# Tuning an antibody against ComFB

The surface this antibody covers is made of two helical stretches and a short run of loop, where charged and polar side chains mix with aromatic ones. It belongs to the late competence development protein ComFB from Spongiibacter.

Target sequence: MFVVNEATNLMEALVAEEFDAVQVSQRYDHHYVQDLYCLTMNALQPRYVRFVEEARKALTTEERSLLSASIQQAIHDAHALLATERRRLHRQAL

Starting antibody Fv: VH: EVQLQQSGAEVVRSGASVKLSCTASGFTITNYAMHWVKQRPEKGLEWIGWIGYGGNITYVPKFQGKATMTADTSSNTAYLQLSSLTSEDTAVYYCNADSISSPFGETYWGQGTLVTVSA VL: DIVMTQSQKFMSTSVGDRVSITCKASQNVRFYLAWYQQKPGQSPKLMIYSANLRQTGVPDRFTGSGSGTDFTLTISNMQSEDLADYFCQQDRTLPFTFGAGTKLELK

Predicted starting complex, target first:
Amino acid sequence: MFVVNEATNLMEALVAEEFDAVQVSQRYDHHYVQDLYCLTMNALQPRYVRFVEEARKALTTEERSLLSASIQQAIHDAHALLATERRRLHRQAL
Amino acid sequence: EVQLQQSGAEVVRSGASVKLSCTASGFTITNYAMHWVKQRPEKGLEWIGWIGYGGNITYVPKFQGKATMTADTSSNTAYLQLSSLTSEDTAVYYCNADSISSPFGETYWGQGTLVTVSA
Amino acid sequence: DIVMTQSQKFMSTSVGDRVSITCKASQNVRFYLAWYQQKPGQSPKLMIYSANLRQTGVPDRFTGSGSGTDFTLTISNMQSEDLADYFCQQDRTLPFTFGAGTKLELK
């Protein structure tokens, strides 16, 4: 049993909120959603906390705005990367 | 060979109902988010709702009770039923399959069905 | 509802021109903005999604830009086949809403 079992990345909760807000699971298939999430999360700096709800409530308005902007940019960049990979595969098929 | 074929134009009386169909060839509709869109020349395009991935159905509030979206997997056909028709329902109705088997996906539009509501 | 405003209903243009069509959202829609092309008697065709990502098969002369509330579709080196109506749509917040359109005309 691993001794650290109460650490959670706050960014997971914030990204999940945005994915839900724009109906990601209804727009895209499961595989695309997994890739989008991975690319998004890997573009963000992790924020490990023990109490995610308290950490969320402790965010100031300025911090929320900056995190939201980072998350939105990360999601957009993730879509762009996936779009570029699609074009690359299309050209390889000639 | 990939297409969405919509049912033919309808002329229907005010107060009646109509059921429009949208049949897919070359792909399976359950692998797509199926949208319905209303177009009137003076009012532009209006999104009615979708049958999203997983089969969840969402309607715009103004179309709740007016529109009913269904799908029949055995016939690979999506349907839009419009009830209690008024002159405001006279429009072209499009179905749209939003593919995400790739992320920028193939998107297919039906040719549109004109519905004309007569007095 | 988020109102999408395309301030010019018509734009006159010539083959070879650079054309810019604008769209303004009444609320912040981040990058959730699409551009559609529609020719007479045809269904809409998706050109740009996520503000600046081209749909597969769309020529490089079509460029989307902007975020938040102010968006632009730019057509460089306009071609005769580009004469059409162009609509923006936000897809961040239900109900998804469209602009009223901008029709490109010769001259």

All structures are computer models, and the effects on binding are predicted from them, not measured. Antibody residues are marked HC (heavy chain) or LC (light chain) and numbered sequentially along each chain; unmarked residues are the target's. Each candidate is built on the current lead and compared with it, beginning with the starting antibody.

## Candidate 1

Is binding lost with I to G at HC position 100 and R to Y at LC position 92?

Prediction: No, it's preserved, and the lead stays.

In CDR-H3, HC I100 rests against R27, Y28 and D29, which glycine only grazes. In CDR-L3, LC R92 gives up a salt bridge with E18, while its replacement leans on V22. That new packing may offset the losses.

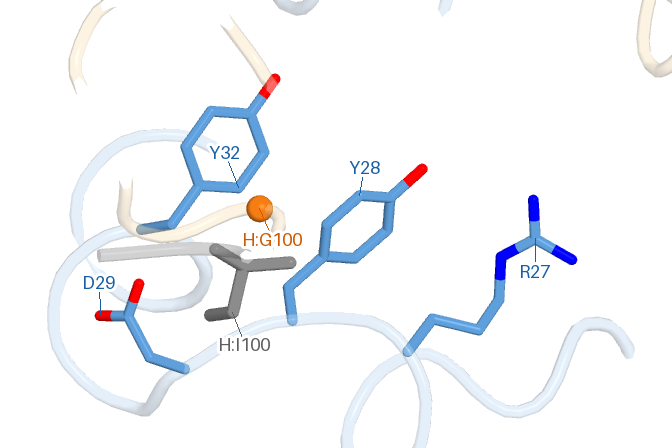
HC I100G near R27, Y28, D29 and Y32, with the old side chain gray, the new orange and target residues blue. Only one of the repeated predictions is pictured each time, with dashes for its possible hydrogen bonds; a bond that most other predictions lack is treated as absent in the text.

## Candidate 2

True or false: I to Q at HC position 100 and F to E at LC position 96 would boost affinity.

Prediction: False; affinity goes down.

The glutamine keeps only the packing on Y28 and adds a backbone hydrogen bond to R86. LC E96 turns a faint contact with R27 into a salt bridge. Polar groups must shed water to enter an interface, a cost these new bonds may not repay.

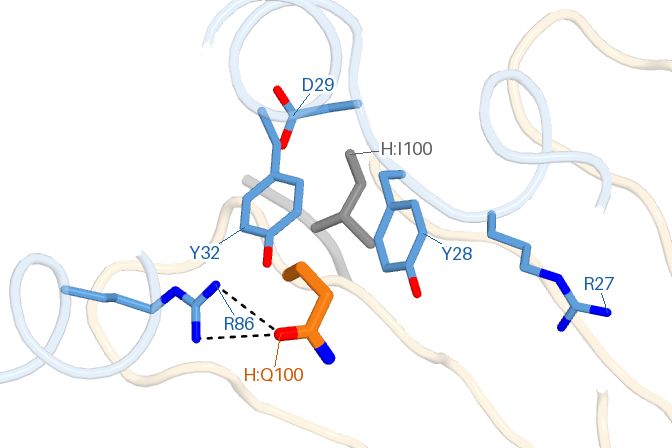
HC I100Q with R27, Y28, D29, Y32 and R86.

## Candidate 3

Are N to Y at LC position 52 and L to F at LC position 94 expected to enhance or reduce affinity?

Prediction: Strongly reducing.

In the lead, LC N52 in CDR-L2 hydrogen-bonds to H76, and LC L94 in CDR-L3 sits against Q23. Either aromatic ring could crowd its site, but the candidate has no reliable placement on the target, so its contacts can't tell us.

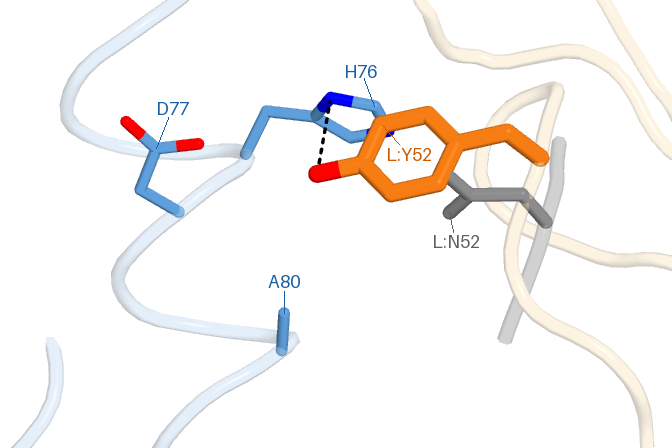
LC N52Y beside H76, D77 and A80.

## Candidate 4

Is binding lost with P to V at HC position 103 and Y to G at LC position 49?

Prediction: No, it holds about steady, so the lead is unchanged.

HC P103 nestles against Y32 and L82. Valine meets H79 instead, while HC I100 takes up packing on Y32, perhaps compensating. The framework residue LC Y49 only brushes A83, so removing its ring sacrifices little direct contact.

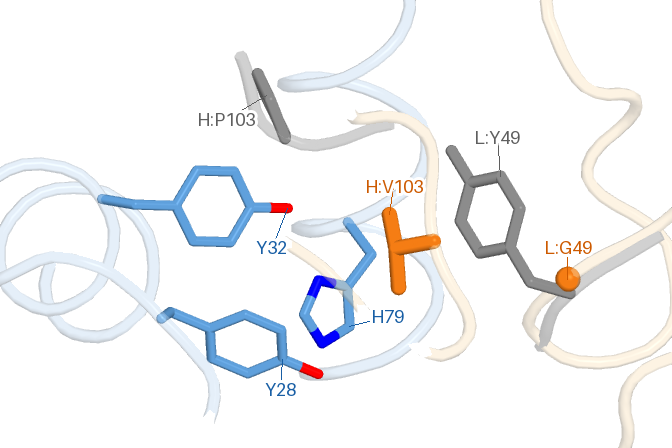
HC P103V and LC Y49G near Y28, Y32 and H79, with the old binder overlaid on the new pose.

## Candidate 5

True or false: W to L at HC position 50 and N to E at HC position 56 would raise affinity.

Prediction: False; it falls.

The broad ring of HC W50 in CDR-H2 covers Q23, Q26 and R27, and the residue hydrogen-bonds to Q26. Leucine hardly reaches Q26. HC E56 packs there more closely than the asparagine does, but apparently can't make up the difference.

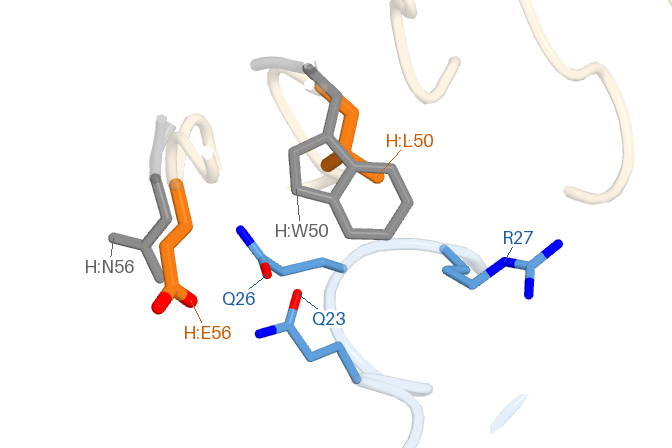
HC W50L and HC N56E with Q23, Q26 and R27.

## Candidate 6

Should P to I at HC position 103 and S to P at LC position 50 enhance or reduce affinity?

Prediction: Expected to be reducing.

HC I103 loses the proline's hold on Y32 and L82. LC P50 keeps the backbone hydrogen bond to H76 and adds packing on H79. Elsewhere, HC D98 gains a salt bridge with R27, while hydrogen bonds from LC R30 to S68 and LC D91 to R27 disappear. The changes are too scattered to single out a cause.

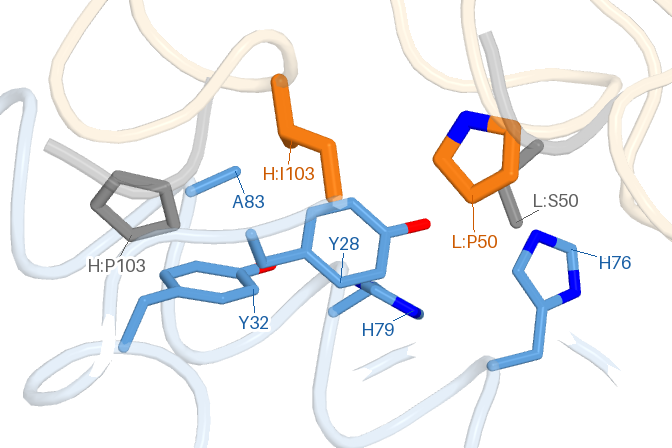
HC P103I and LC S50P near Y28, Y32, H76, H79 and A83, with the old binder overlaid on the new pose.

## Candidate 7

Is binding lost with G to N at HC position 54 and S to R at HC position 99?

Prediction: No, it's gained, and this becomes the current lead.

Neither original residue touches the target consistently. HC N54 now skims S25 and Q26, while HC R99 still has no steady partner. These contacts don't explain the gain; an effect on loop shape or charge is possible.

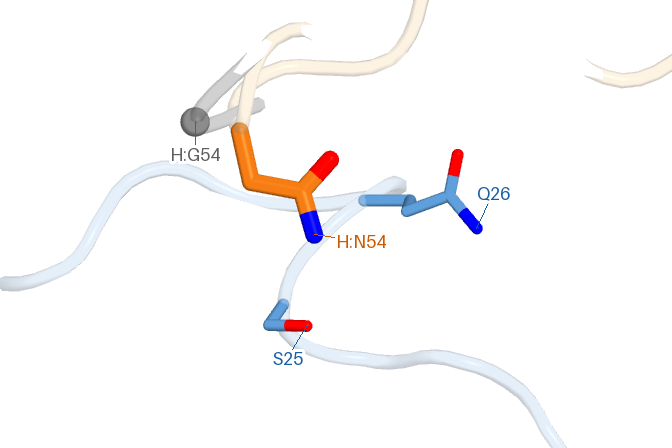
HC G54N beside S25 and Q26.

## Candidate 8

True or false: A to P at HC position 33 and F to Y at LC position 96 would boost affinity.

Prediction: False; affinity stays level, and the lead stands.

In CDR-H1, proline packs against R27, where alanine only grazes Q26. LC Y96 stays as peripheral as the phenylalanine. Meanwhile HC W50 loses its hydrogen bond to Q26, so gain and loss may cancel.

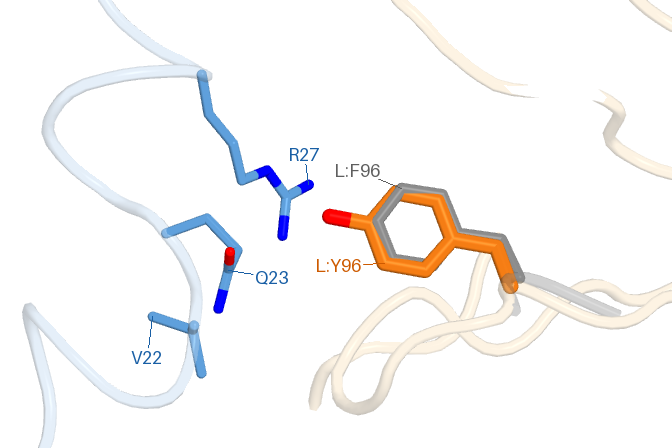
LC F96Y with V22, Q23 and R27.

## Candidate 9

Are Y to G at HC position 53 and L to Y at LC position 94 likely to enhance or reduce affinity?

Prediction: Sharply reducing.

HC Y53 lies along Q26 through D29 and makes a backbone-to-backbone hydrogen bond with Q26. Glycine removes the side chain and may loosen the loop. LC L94 has no steady contact in this lead, yet a ring there could still get in the way. The model finds no convincing pose, leaving both ideas open.

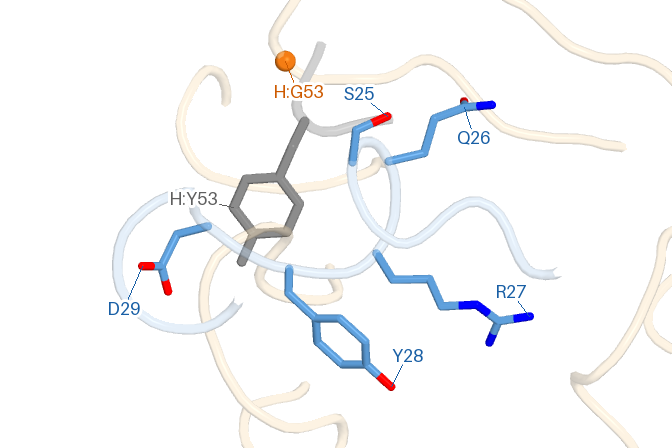
HC Y53G overlaid on the earlier design's pose, with S25, Q26, R27, Y28 and D29.

## Candidate 10

Is binding lost with P to R at HC position 103 and F to W at LC position 31?

Prediction: Yes, binding declines.

LC W31 in CDR-L1 covers the same Q72, Q73 and H76 as the phenylalanine. HC R103 reaches L89, whereas the proline here just brushes R86. Nearby, HC S101 lets go of D29 and Y32, and HC F104 leaves H90. Despite new contacts from its other residues, CDR-H3 may be settling less comfortably.

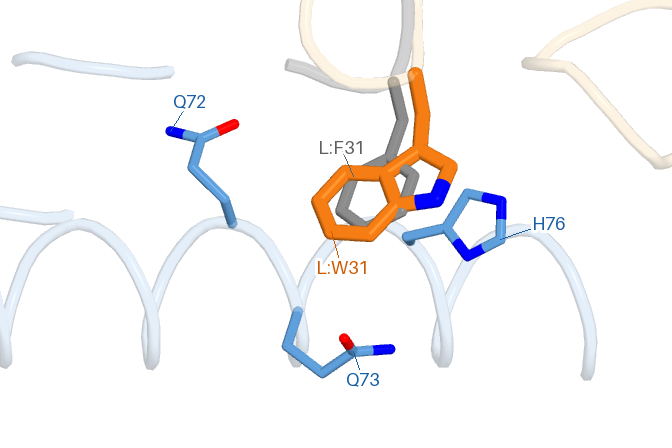
LC F31W against Q72, Q73 and H76.

## Candidate 11

True or false: G to H at HC position 52 and S to K at HC position 101 would strengthen binding.

Prediction: False; binding weakens greatly.

HC G52 lies just within reach of Q26. HC S101 tucks against Y28 and Y32 and hydrogen-bonds to D29. Lysine might seem a natural partner for that aspartate, but both sites may need small residues. With no dependable pose, that remains a guess.

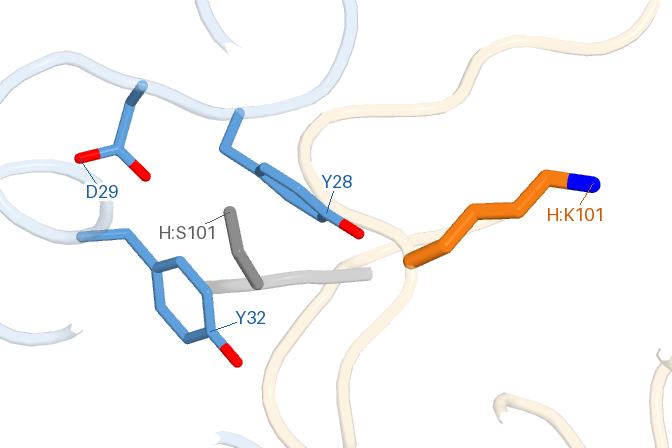
HC S101K overlaid on the earlier design's pose, near Y28, D29 and Y32.

## Candidate 12

Are Y to W at HC position 53 and Y to L at LC position 32 expected to enhance or reduce affinity?

Prediction: Reducing, by a wide margin.

HC W53 keeps the backbone bond with Q26 and most of the packing, but loses R27. LC L32 meets V22 just as the tyrosine does. Such modest contact changes don't account for so large a drop.

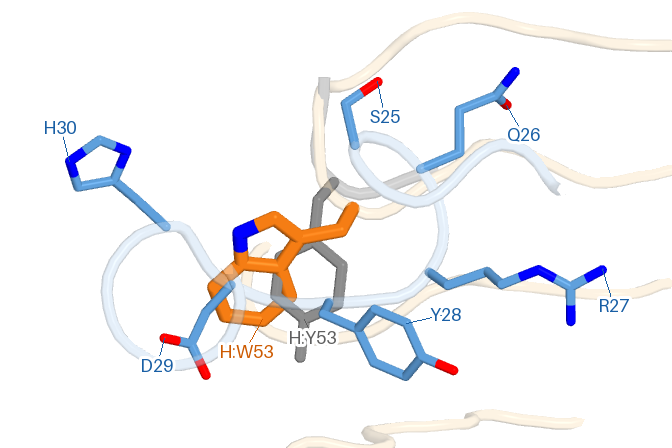
HC Y53W along the target stretch from S25 to H30.

## Candidate 13

Is binding lost with Y to K at HC position 53 and R to Y at LC position 30?

Prediction: No, it improves, giving a new lead.

HC K53 retains the backbone bond with Q26, packs on Q26 and R27, and adds a hydrogen bond to the backbone of Y28. Lysine's slim stem and polar tip may suit this site better than a ring. HC N54 now bonds to Q26 and the HC I100 backbone to D29, as HC W50 and HC S101 lose their bonds to those residues. LC Y30 keeps the arginine's packing on Q72; either mutation could contribute.

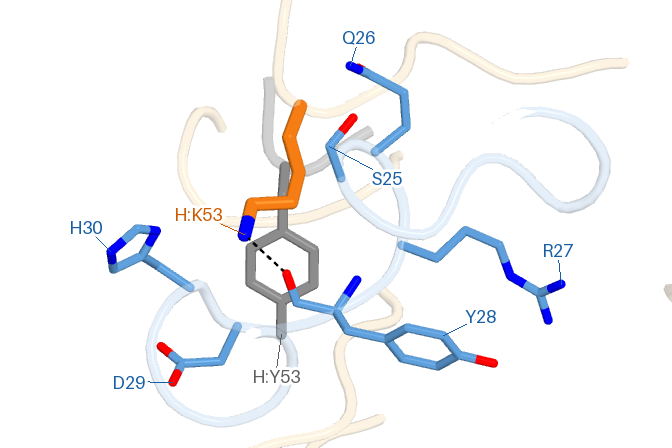
HC Y53K along the target stretch from S25 to H30.

## Candidate 14

True or false: N to T at LC position 52 and D to Y at LC position 91 would boost affinity.

Prediction: False; affinity drops.

LC T52 preserves the hydrogen bond to H76 and adds packing. LC D91, however, holds R27 through a salt bridge, a backbone hydrogen bond and packing, all of which tyrosine forfeits. Losing that charge pair is the likelier cause.

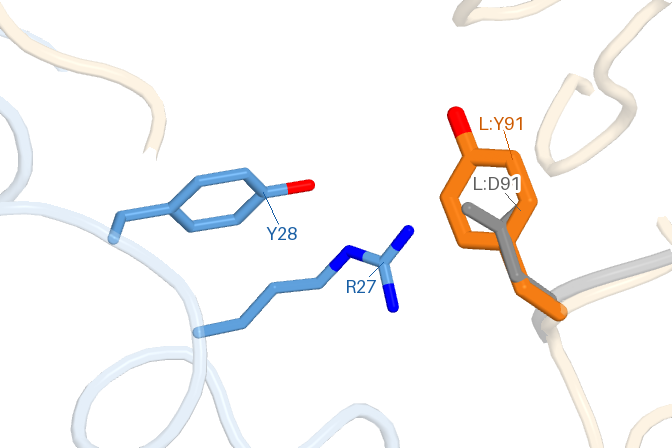
LC D91Y beside R27 and Y28.

## Candidate 15

Should Y to R at LC position 30 and L to W at LC position 94 enhance or reduce affinity?

Prediction: Expected to be strongly reducing.

In the lead, LC Y30 rests on Q72 and LC L94 on Q23; the candidate has no trustworthy pose. Earlier leads accommodate LC R30, so suspicion falls on the tryptophan, which echoes the LC 94 aromatics of candidates 3 and 9.

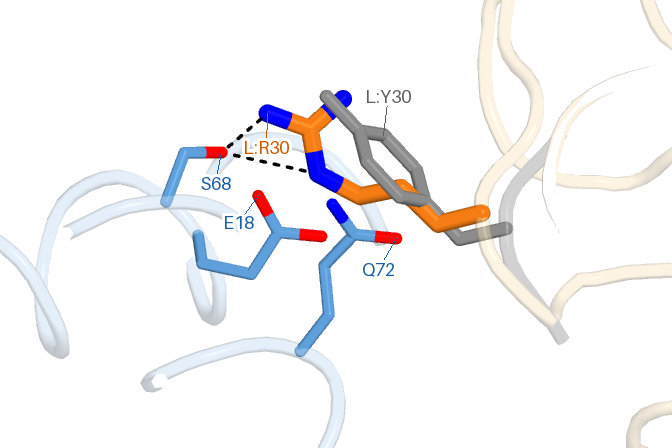
LC Y30R with E18, S68 and Q72.

## Candidate 16

Is binding lost with I to G at HC position 100 and G to I at HC position 105?

Prediction: No, it's preserved, and the lead remains.

HC G100 gives up packing on Y28 and Y32, but keeps its backbone bond with D29 and adds one with R27. HC I105 makes only a glancing contact with Y28, where the glycine has none. New salt bridges from HC K53 and HC R99 to D29 may cover the lost packing.

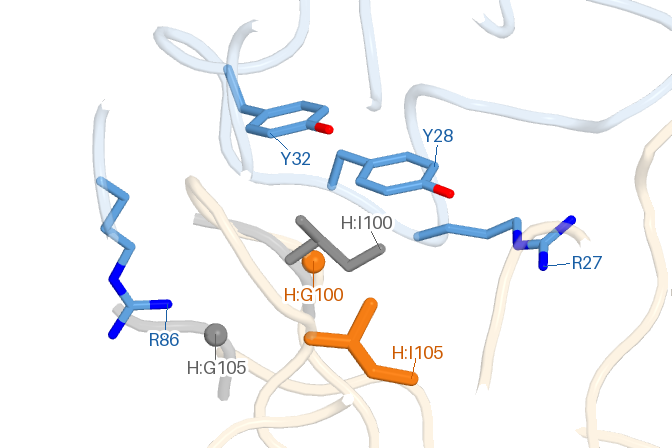
HC I100G and HC G105I with R27, Y28, Y32 and R86.

## Candidate 17

True or false: P to E at HC position 103 and F to G at HC position 104 would raise affinity.

Prediction: True, affinity goes up, and this candidate takes the lead.

HC E103 turns a faint contact with R86 into a backbone hydrogen bond, and its negative charge may suit that arginine's surroundings. HC G104 abandons the ring's packing on H90 and only skims R86. HC R99 also gains a salt bridge with D29. A more flexible CDR-H3 may fit better, though the two mutations can't be separated.

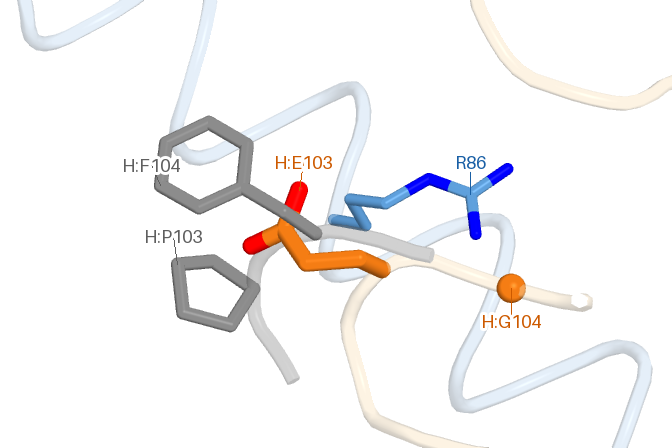
HC P103E and HC F104G near R86, with the old binder overlaid on the new pose.

## What this target wants

Candidate 17 is the best design overall, with a confidently modelled interface and far better predicted binding than the start. It carries HC Y53K, G54N, S99R, P103E and F104G, plus LC R30Y.

Final antibody: VH: EVQLQQSGAEVVRSGASVKLSCTASGFTITNYAMHWVKQRPEKGLEWIGWIGKNGNITYVPKFQGKATMTADTSSNTAYLQLSSLTSEDTAVYYCNADRISSEGGETYWGQGTLVTVSA VL: DIVMTQSQKFMSTSVGDRVSITCKASQNVYFYLAWYQQKPGQSPKLMIYSANLRQTGVPDRFTGSGSGTDFTLTISNMQSEDLADYFCQQDRTLPFTFGAGTKLELK

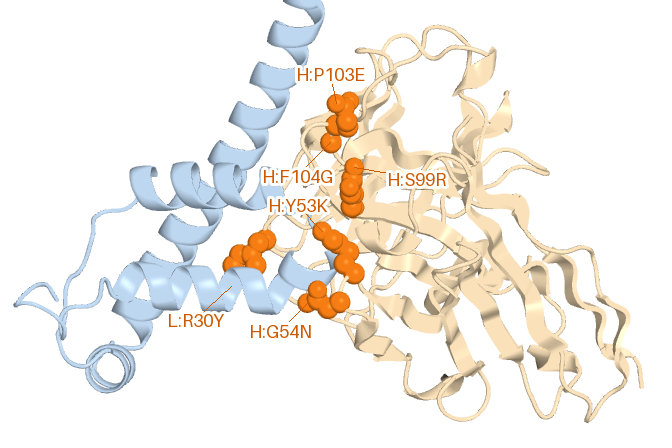
The final complex, with the target pale blue, the antibody pale orange and side chains that differ from the start as orange spheres.

Because mutations come in pairs, lessons about single positions are inferences. The predictions favor a close hold on Q26 through D29: tryptophan at HC 50 for broad packing, lysine at HC 53 and asparagine at HC 54 for hydrogen bonding. They favor complementary charges too, with aspartates at LC 91 and HC 98 pairing with R27, and arginine at HC 99 with D29. At HC 100, backbone bonds seem to matter more than bulk.

Along the helix from Q72 to A80, the favored design packs with aromatics at LC 30 and 31 and leucine at LC 53, while a small polar residue at LC 52 bonds to H76. Near R86, it pairs glutamate at HC 103 with glycine at HC 104.

The predictions weigh against shrinking HC W50, removing the charge at LC 91, placing glycine or tryptophan at HC 53, or enlarging HC G52 and HC S101 together. Most consistently, they favor keeping leucine at LC 94, since every candidate with an aromatic ring there fares far worse.